# Substitutions in a Minibinder Against CheX

The target was the chemotaxis protein CheX from Cohnella.

Target sequence: MNIDANTSAIERDGKSERSDELLQDILQALRQVVPLSLGVMDPRSEDEEWQDEWGVLIGVTGDMYGRIVILGEGDVFGRLGESMFGMLLEGDMLHSFVGELANMVTGQAATLVSGRGYRIDITPPTVITGRMHFFGLKNVVKMSVAFERAGELHFIISRDTEGKV

Starting binder sequence: MKLTKKQALDMIEMLLNFLLYRGVPKKKVKKGMIKVLENVSDKDIEEIVEELKELRDELKENGFFKTKKEKAVLELIEEIIKKYGK

Folding the sequences together gives this model.
């Protein structure tokens, strides 16, 4: 198969090069700010059955339109906070940390994206608790990350609009 | 862990709000702030200390010393400035 210069990225089945790059930039930001070893896991294929109790929704605008979703258990976020601050977070303090972690990671990812020649802006994160299902997400790309001693977080990028190639 | 100046300042703001609004003891907040600053470059520490001095001055100008929690925030900021400033 020859993927020439005119068609290479266009022929991917539902994937977006920018969404993949954003996930890589998120991963780099996680490695920078979290003092725990981490590894990328195979993407989940059935996340409507996911039992995560915490989520974060971040809007993306600019040269890319869409959303970033972060999913995980409260225990995982709590252990991440303890690794970063030396402080066991609970109650509404954990809520604040989850929002701040999302803000740090996605903000750094937006900075890294500008180094690739395009610009995105992120919205303030919305922290959601409770079991949730997402409907109507388009052009989805997923990444799951396992943190040593803390557990797993799951990242979803959804793009609303495919740009003309 | 390696933090940029902006990330460290955002985390410091969150920690100060824990003291001011969430009932976290000053001692715990201070420990968290020190851990944050241990993971920032020496150059960025100097800039963060300057930002904390500006914040302190703004808070004093706005009368941010009327409650026990407000006084504790100012005390903590001064302690950090003293520890990392020269």
């Amino acid at each position: 198969m020859n993927i020439d210069a005119n068609t290479s990225a266009i022929e991917r089945d539902g994937k977006s090069e920018r969404s993949d790059e954003l996930l890589q930039d998120i991963l780099q930001a996680l490695r920078q700010v979290v003092p725990l070893s981490l590894g990328v896991m195979d993407p989940r294929s059935e996340d409507e059955e996911w039992q995560d109790e915490w989520g974060v929704l971040i809007g993306v605008t600019g040269d890319m339109y869409g959303r970033i979703v972060i999913l995980g258990e409260g225990d995982v976020f709590g252990r991440l906070g303890e690794s970063m601050f030396g402080m066991l977070l609970e109650g509404d303090m954990l809520h604040s940390f989850v929002g701040e972690l999302a803000n740090m990671v996605t903000g750094q990812a937006a900075t890294l994206v500008s180094g690739r020649g395009y610009r995105i802006d992120i919205t303030p994160p919305t922290v959601i608790t409770g079991r949730m299902h997402f409907f109507g997400l388009k052009n989805v790309v997923k990444m799951s990350v396992a943190f040593e001693r803390a557990g797993e977080l799951h990242f979803i990028i959804s793009r609303d609009t495919e740009g003309k190639v | 862990m390696k933090l940029t100046k902006k990330q460290a300042l955002d985390m410091i703001e969150m920690l100060l709000n824990f003291l001011l609004y969430r009932g976290v003891p000053k001692k715990k907040v201070k420990k968290g702030m020190i851990k944050v600053l241990e993971n920032v470059s020496d150059k960025d520490i100097e800039e963060i200390v300057e930002e904390l001095k500006e914040l302190r001055d703004e808070l004093k100008e706005n009368g941010f010393f009327k409650t026990k929690k407000e006084k504790a925030v100012l005390e903590l900021i001064e302690e950090i400035i003293k520890k990392y400033g020269k």

Nothing here was measured; all structures and outcomes are computed predictions.

## Round 1: D10E+M11L+R22M+G32A

In binder helix 1, Asp10 lay near the like-charged target Glu100, Met11 packed against target Met84, Phe85 and Met104, and Arg22 touched target Met93 and formed a salt bridge with Asp92. Binder Gly32, in helix 2, grazed target Phe85.

The variant was expected to bind far more weakly than the starting design, which remained the running best. It could not be placed reliably on the target, and no single substitution could be blamed.

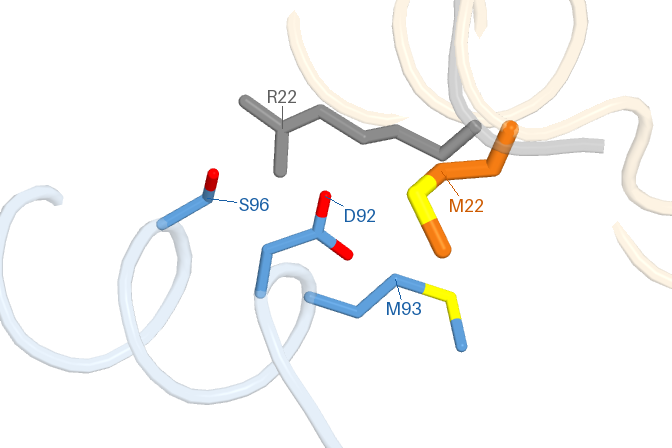
R22M is overlaid on the earlier pose near target Asp92, Met93 and Ser96, with the old side chain gray, the new one orange and target residues blue. Only one of the repeated predictions is pictured each time, with dashes for its possible hydrogen bonds; the discussion ignores those that don't recur across predictions.

## Round 2: L3I+Q7M+V29L+V36A

Binder Leu3, in the N-terminal loop, rested on target Val33, and binder Gln7, in helix 1, on target Met104. In helix 2, Val29 brushed target Met87 and Val36 met target Phe85.

This was a far worse predicted binder than the running best and was dropped. Its position was uncertain, although reshaping several nonpolar contacts at once may have loosened the fit.

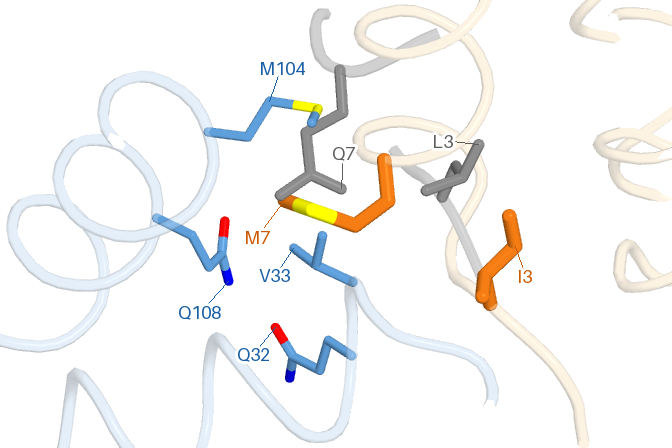
Q7M and L3I are shown with target Gln32, Val33, Met104 and Gln108.

## Round 3: Q7E+D10I+L20Y+V29I

Binder Gln7, Asp10 and Val29 lay beside target Met104, Glu100 and Met87, respectively. Leu20, in helix 1, had no consistent target partner.

All told, modelled binding was far weaker, and the variant was discarded. No dependable complex emerged. Any benefit from removing the charge near target Glu100 was presumably outweighed, perhaps by placing another beside nonpolar Met104.

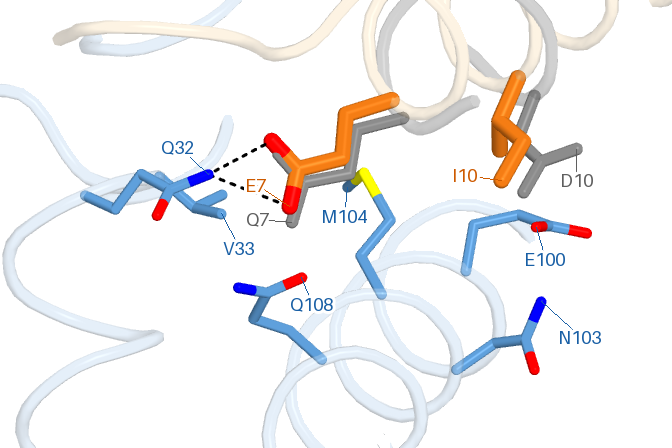
Q7E and D10I are shown with target residues including Glu100 and Met104.

## Round 4: V29A

This substitution shortened binder Val29, which only skimmed target Met87.

Binding was expected to be on par with the running best, so valine stayed. Ala29 still skimmed target Met87, and binder Asp10 now packed against target Glu100. The valine's extra carbons apparently contributed little.

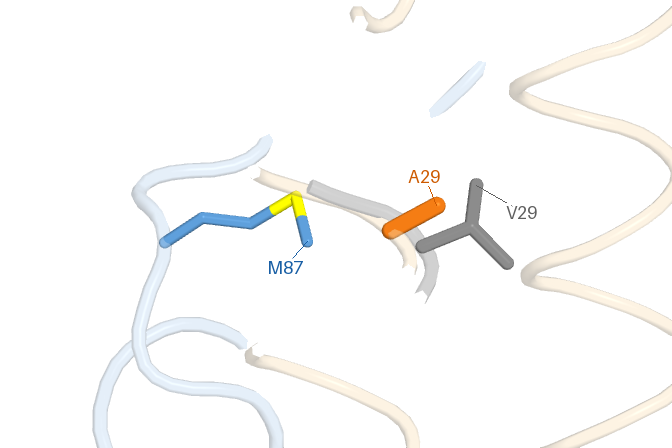
V29A is shown with target Met87.

## Round 5: Y21K

Binder Tyr21, in helix 1, made no lasting contact with the target.

The lysine variant was a better predicted binder and became the running best. Lys21 had no steady partner either, so the contacts did not explain the gain. Lysine may simply suit a solvent-facing helical site better.

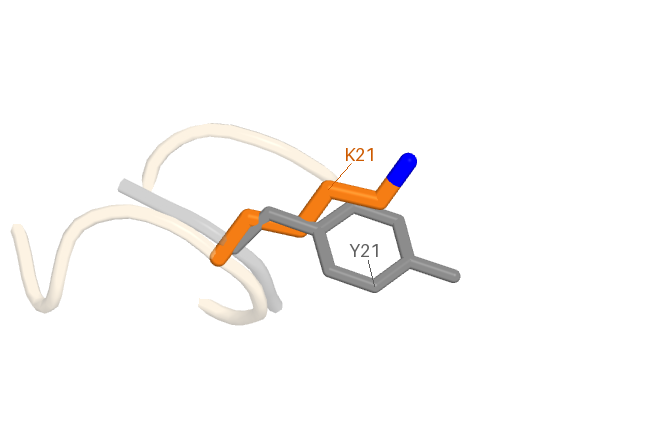
Y21K is shown with no target residue close enough to draw.

## Round 6: Q7L+F18M+R22D+K28L

Binder Gln7 touched target Met104, while Phe18, in helix 1, lay against target Leu89, Met93 and Ser96. Binder Arg22 paired with target Asp92, and Lys28, in helix 2, leaned on target Met87.

Overall, computed binding was far weaker, and the variant was rejected. The binder shifted: Leu7 moved to target Gln32 and Val33, Met18 met target Leu89 and Phe97, Asp22 hydrogen-bonded to target Ser96, and Leu28 stayed on target Met87.

Binder Lys21 gained a salt bridge to target Glu100, but the N-terminal loop lost its backbone hydrogen bond to target Gln32 and much of Met1's packing. The new contacts apparently could not compensate for the original fit.

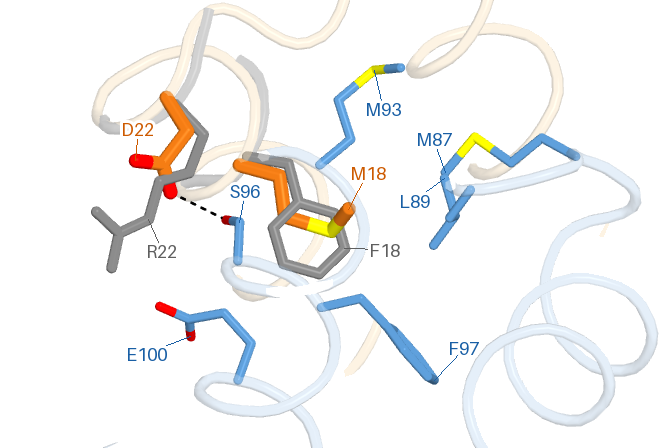
F18M and R22D are shown near target Leu89, Met93, Ser96 and Phe97, with the old binder overlaid on the new pose.

## Round 7: K2T+L3T+F18S+K28L

Binder Lys2 shared a backbone hydrogen bond with target Gln32. Binder Leu3 and Lys28 touched target Val33 and Met87, respectively, and binder Phe18 covered the patch around target Met93.

The variant was expected to bind far more weakly and was set aside. It found no reliable orientation, plausibly because small polar side chains replaced hydrophobic ones at positions 3 and 18.

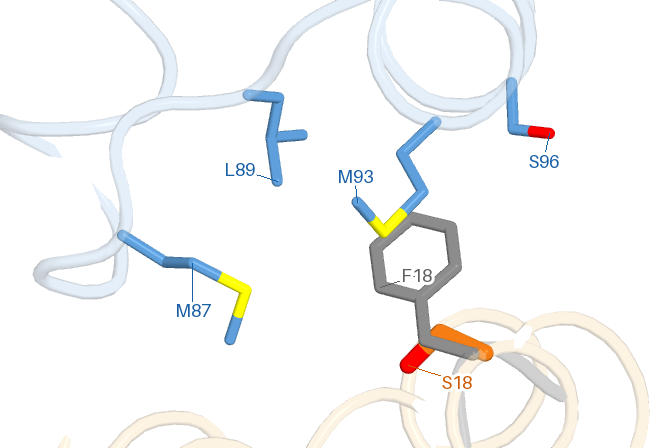
F18S is overlaid on the earlier pose beside target Met87, Leu89, Met93 and Ser96.

## Round 8: M11L

Binder Met11, which contacted target Met84, Phe85 and Met104, was now changed alone.

The variant was a better binder in the prediction and became the running best. Leu11 retained only target Met104, so added contact was not the explanation. Leucine is less flexible than methionine and favors helices, which may have steadied this face. Round 1 had thus concealed a useful substitution.

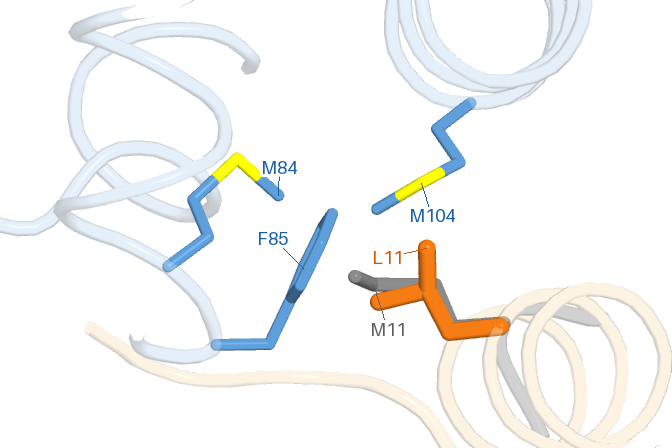
M11L is shown with target Met84, Phe85 and Met104.

## Round 9: M1I+L11I+L15M+F18Y

Binder Met1 lay against target Val33, Pro35 and Met84. In helix 1, Leu11 touched target Met104, Leu15 touched target Phe85, and Phe18 spanned target Met87, Leu89, Met93 and Ser96.

Taken together, the substitutions greatly weakened predicted binding and were not kept. No trustworthy pose resulted. A tyrosine hydroxyl might fit poorly in that largely nonpolar patch, but its effect was not isolated.

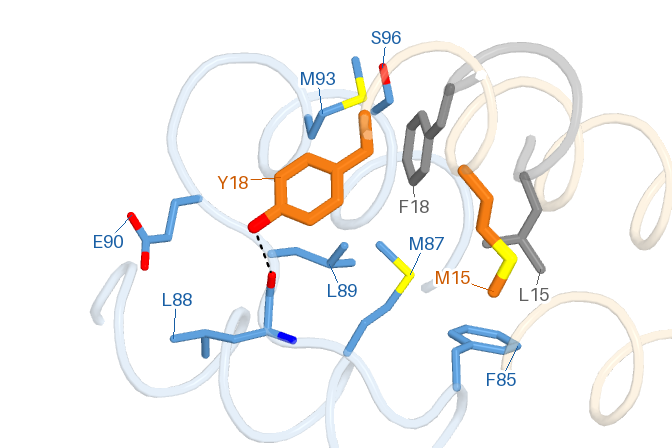
F18Y and L15M are shown with target residues including Phe85, Met87, Leu89 and Met93.

## Round 10: L11I

Binder Leu11, resting on target Met104, was exchanged for its β-branched isomer.

Binding was expected to roughly match the running best, and leucine stayed. Ile11 preserved the contact, suggesting that this substitution alone had not caused the loss in round 9.

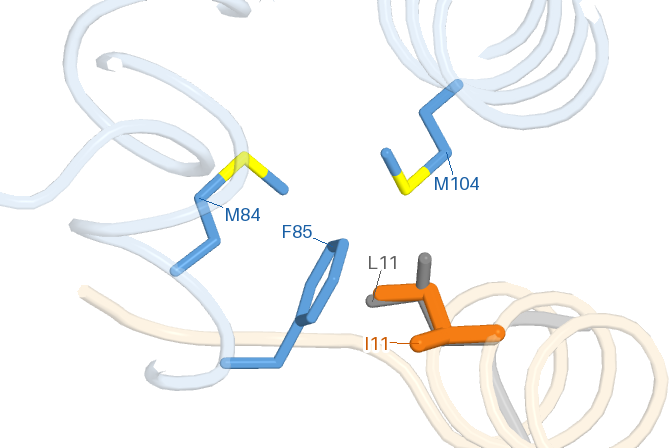
L11I is shown with target Met84, Phe85 and Met104.

## Round 11: M1P

Proline replaced binder Met1, which reached target Val33, Pro35 and Met84.

The variant was about as good a predicted binder as the running best and was not adopted. Pro1 touched only target Pro35, so methionine's longer reach seemed dispensable.

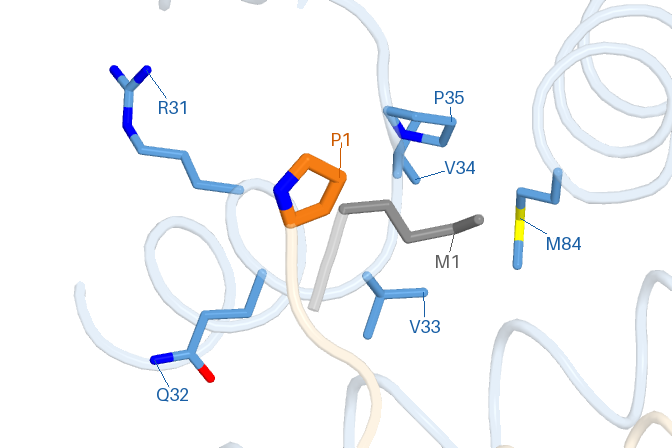
M1P is shown with target residues including Val33, Pro35 and Met84.

## Round 12: G32H

Histidine replaced binder Gly32, which lay just within reach of target Phe85.

All told, modelled binding fell sharply, and glycine stayed. The variant could not be positioned with confidence. There was probably too little room for a bulky polar ring between helix 2 and the target.

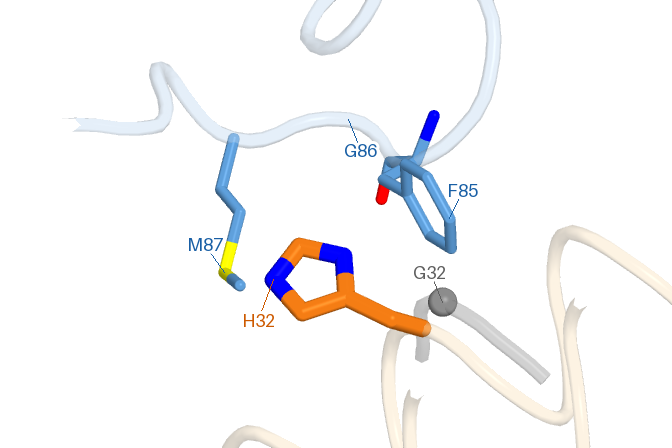
G32H is shown with target Phe85, Gly86 and Met87.

## Round 13: K35F

Binder Lys35, in helix 2, hydrogen-bonded to the backbone of target Ser83 and lay along Met84 and Phe85.

Far weaker binding was predicted, so lysine was retained. Phe35 contacted target Met84, Phe85 and Gly86 but lacked the hydrogen bond, and binder Leu15 lost touch with target Phe85. The rigid ring may have disrupted neighboring packing.

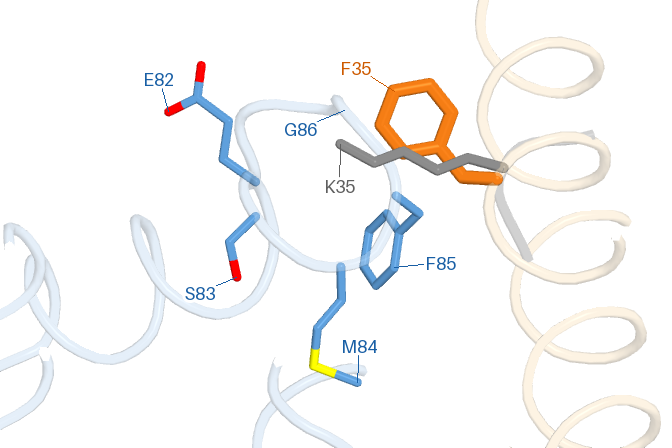
K35F is shown with target Glu82, Ser83, Met84, Phe85 and Gly86.

## Round 14: L15Y+F18L+R22M+K35A

Binder Leu15 and Lys35 both contacted target Phe85, while binder Phe18 and Arg22 shared target Met93. The lysine and arginine also made polar links to target Ser83 and Asp92, respectively.

This was a far worse computed binder than the running best and was abandoned. Its placement was unresolved. Crowding at position 15 and reduced packing at 18 and 35 were possible causes.

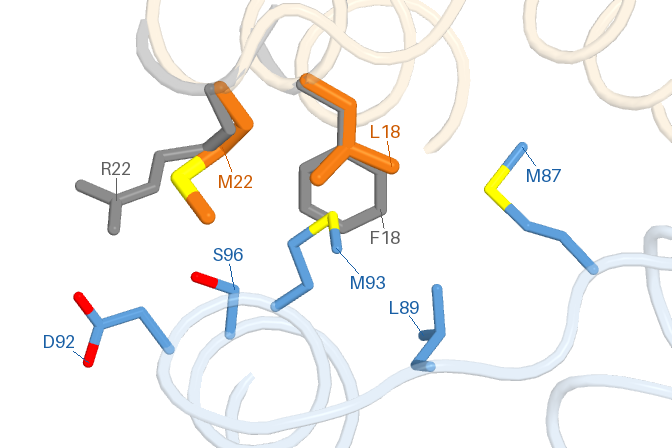
F18L and R22M are overlaid on the earlier pose near target Met87, Leu89, Asp92, Met93 and Ser96.

## Round 15: M1P+R22E+G32A+N39F

Binder Met1 covered the patch around target Pro35, and binder Arg22 formed the salt bridge to target Asp92. In helix 2, Gly32 grazed target Phe85, while Asn39 had no regular partner.

Overall, the variant was predicted to bind more strongly, and it became the running best. Pro1 and Phe39 both met target Pro35. Binder Ala32, Leu11 and Val36 gained packing against target Phe85, and binder Lys35 reached target Gly86. Glu22 still touched target Met93 but faced a like charge in Asp92.

Better nonpolar packing probably outweighed the lost salt bridge, with alanine's methyl group fitting where histidine had not. No substitution could be credited individually, and M1P alone had made little difference.

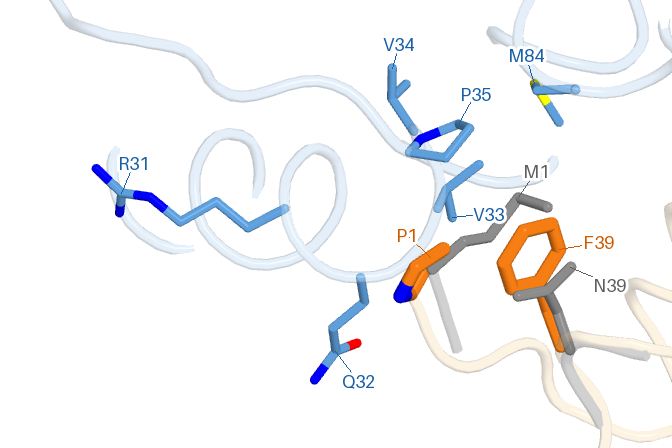
M1P and N39F are shown with target residues including Val33, Pro35 and Met84.

## Round 16: P1M+D10I+E22R+A32E

Binder Pro1 and Ala32 touched target Pro35 and Phe85, respectively, while binder Asp10 and Glu22 lay near the acidic target Glu100 and Asp92.

The variant was expected to bind far more weakly, leaving the running best unchanged. No convincing complex formed. Because Met1 and Arg22 had been tolerated earlier, suspicion fell on D10I and especially A32E, which put bulk and charge at an apparently tight nonpolar site.

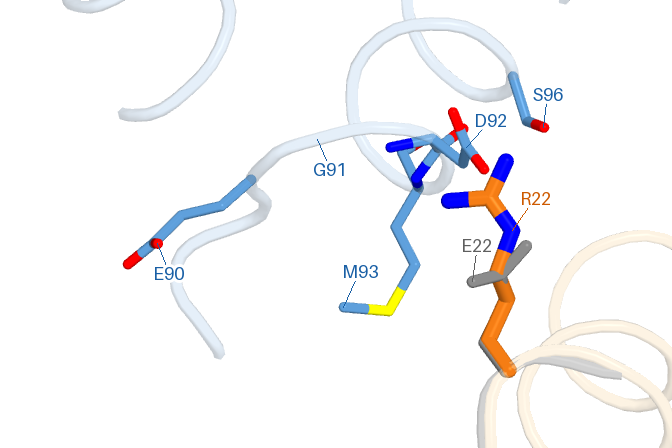
E22R is overlaid on the earlier pose near target residues including Asp92 and Met93.

## The final design

The round 15 variant was the best overall. It carried M1P+M11L+Y21K+R22E+G32A+N39F and was predicted to bind far more strongly than the starting design, with a confidently modelled interface.

Final sequence: PKLTKKQALDLIEMLLNFLLKEGVPKKKVKKAMIKVLEFVSDKDIEEIVEELKELRDELKENGFFKTKKEKAVLELIEEIIKKYGK

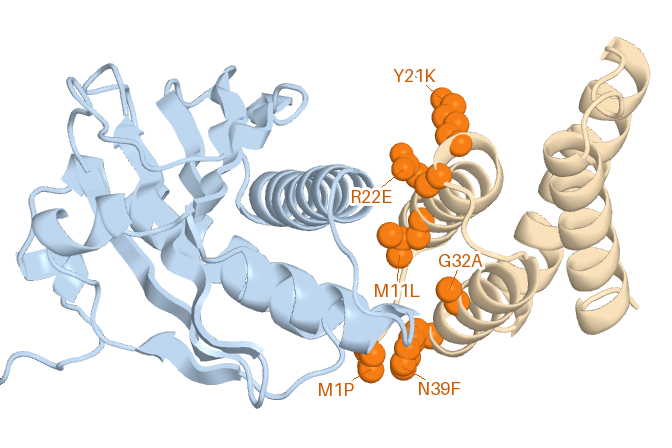
The final complex is shown with the target pale blue, the binder pale orange and side chains differing from the start as orange spheres.

## What CheX wants from a binder

The predictions favored a close nonpolar fit around target Phe85, supplied by binder Leu11, Leu15, Met14, Ala32, Val36 and the flexible chain of Lys35. Position 11, which joined Gln7 against target Met104, did equally well with leucine or isoleucine.

On one flank, binder Phe18 covered target Met87, Leu89 and Met93. Every variant replacing it fared poorly, though always with other substitutions present. On the other flank, binder Pro1 and Phe39 met target Pro35, Leu3 met target Val33, and the Lys2 backbone bonded to target Gln32.

Charge pairing seemed less important, since the final design tolerated acidic residues at positions 10 and 22 near acidic target residues. Away from the contacts, lysine was preferred to tyrosine at 21. The predictions argued against bulky or charged residues at 32, phenylalanine at 35, and replacing several established packing residues at once.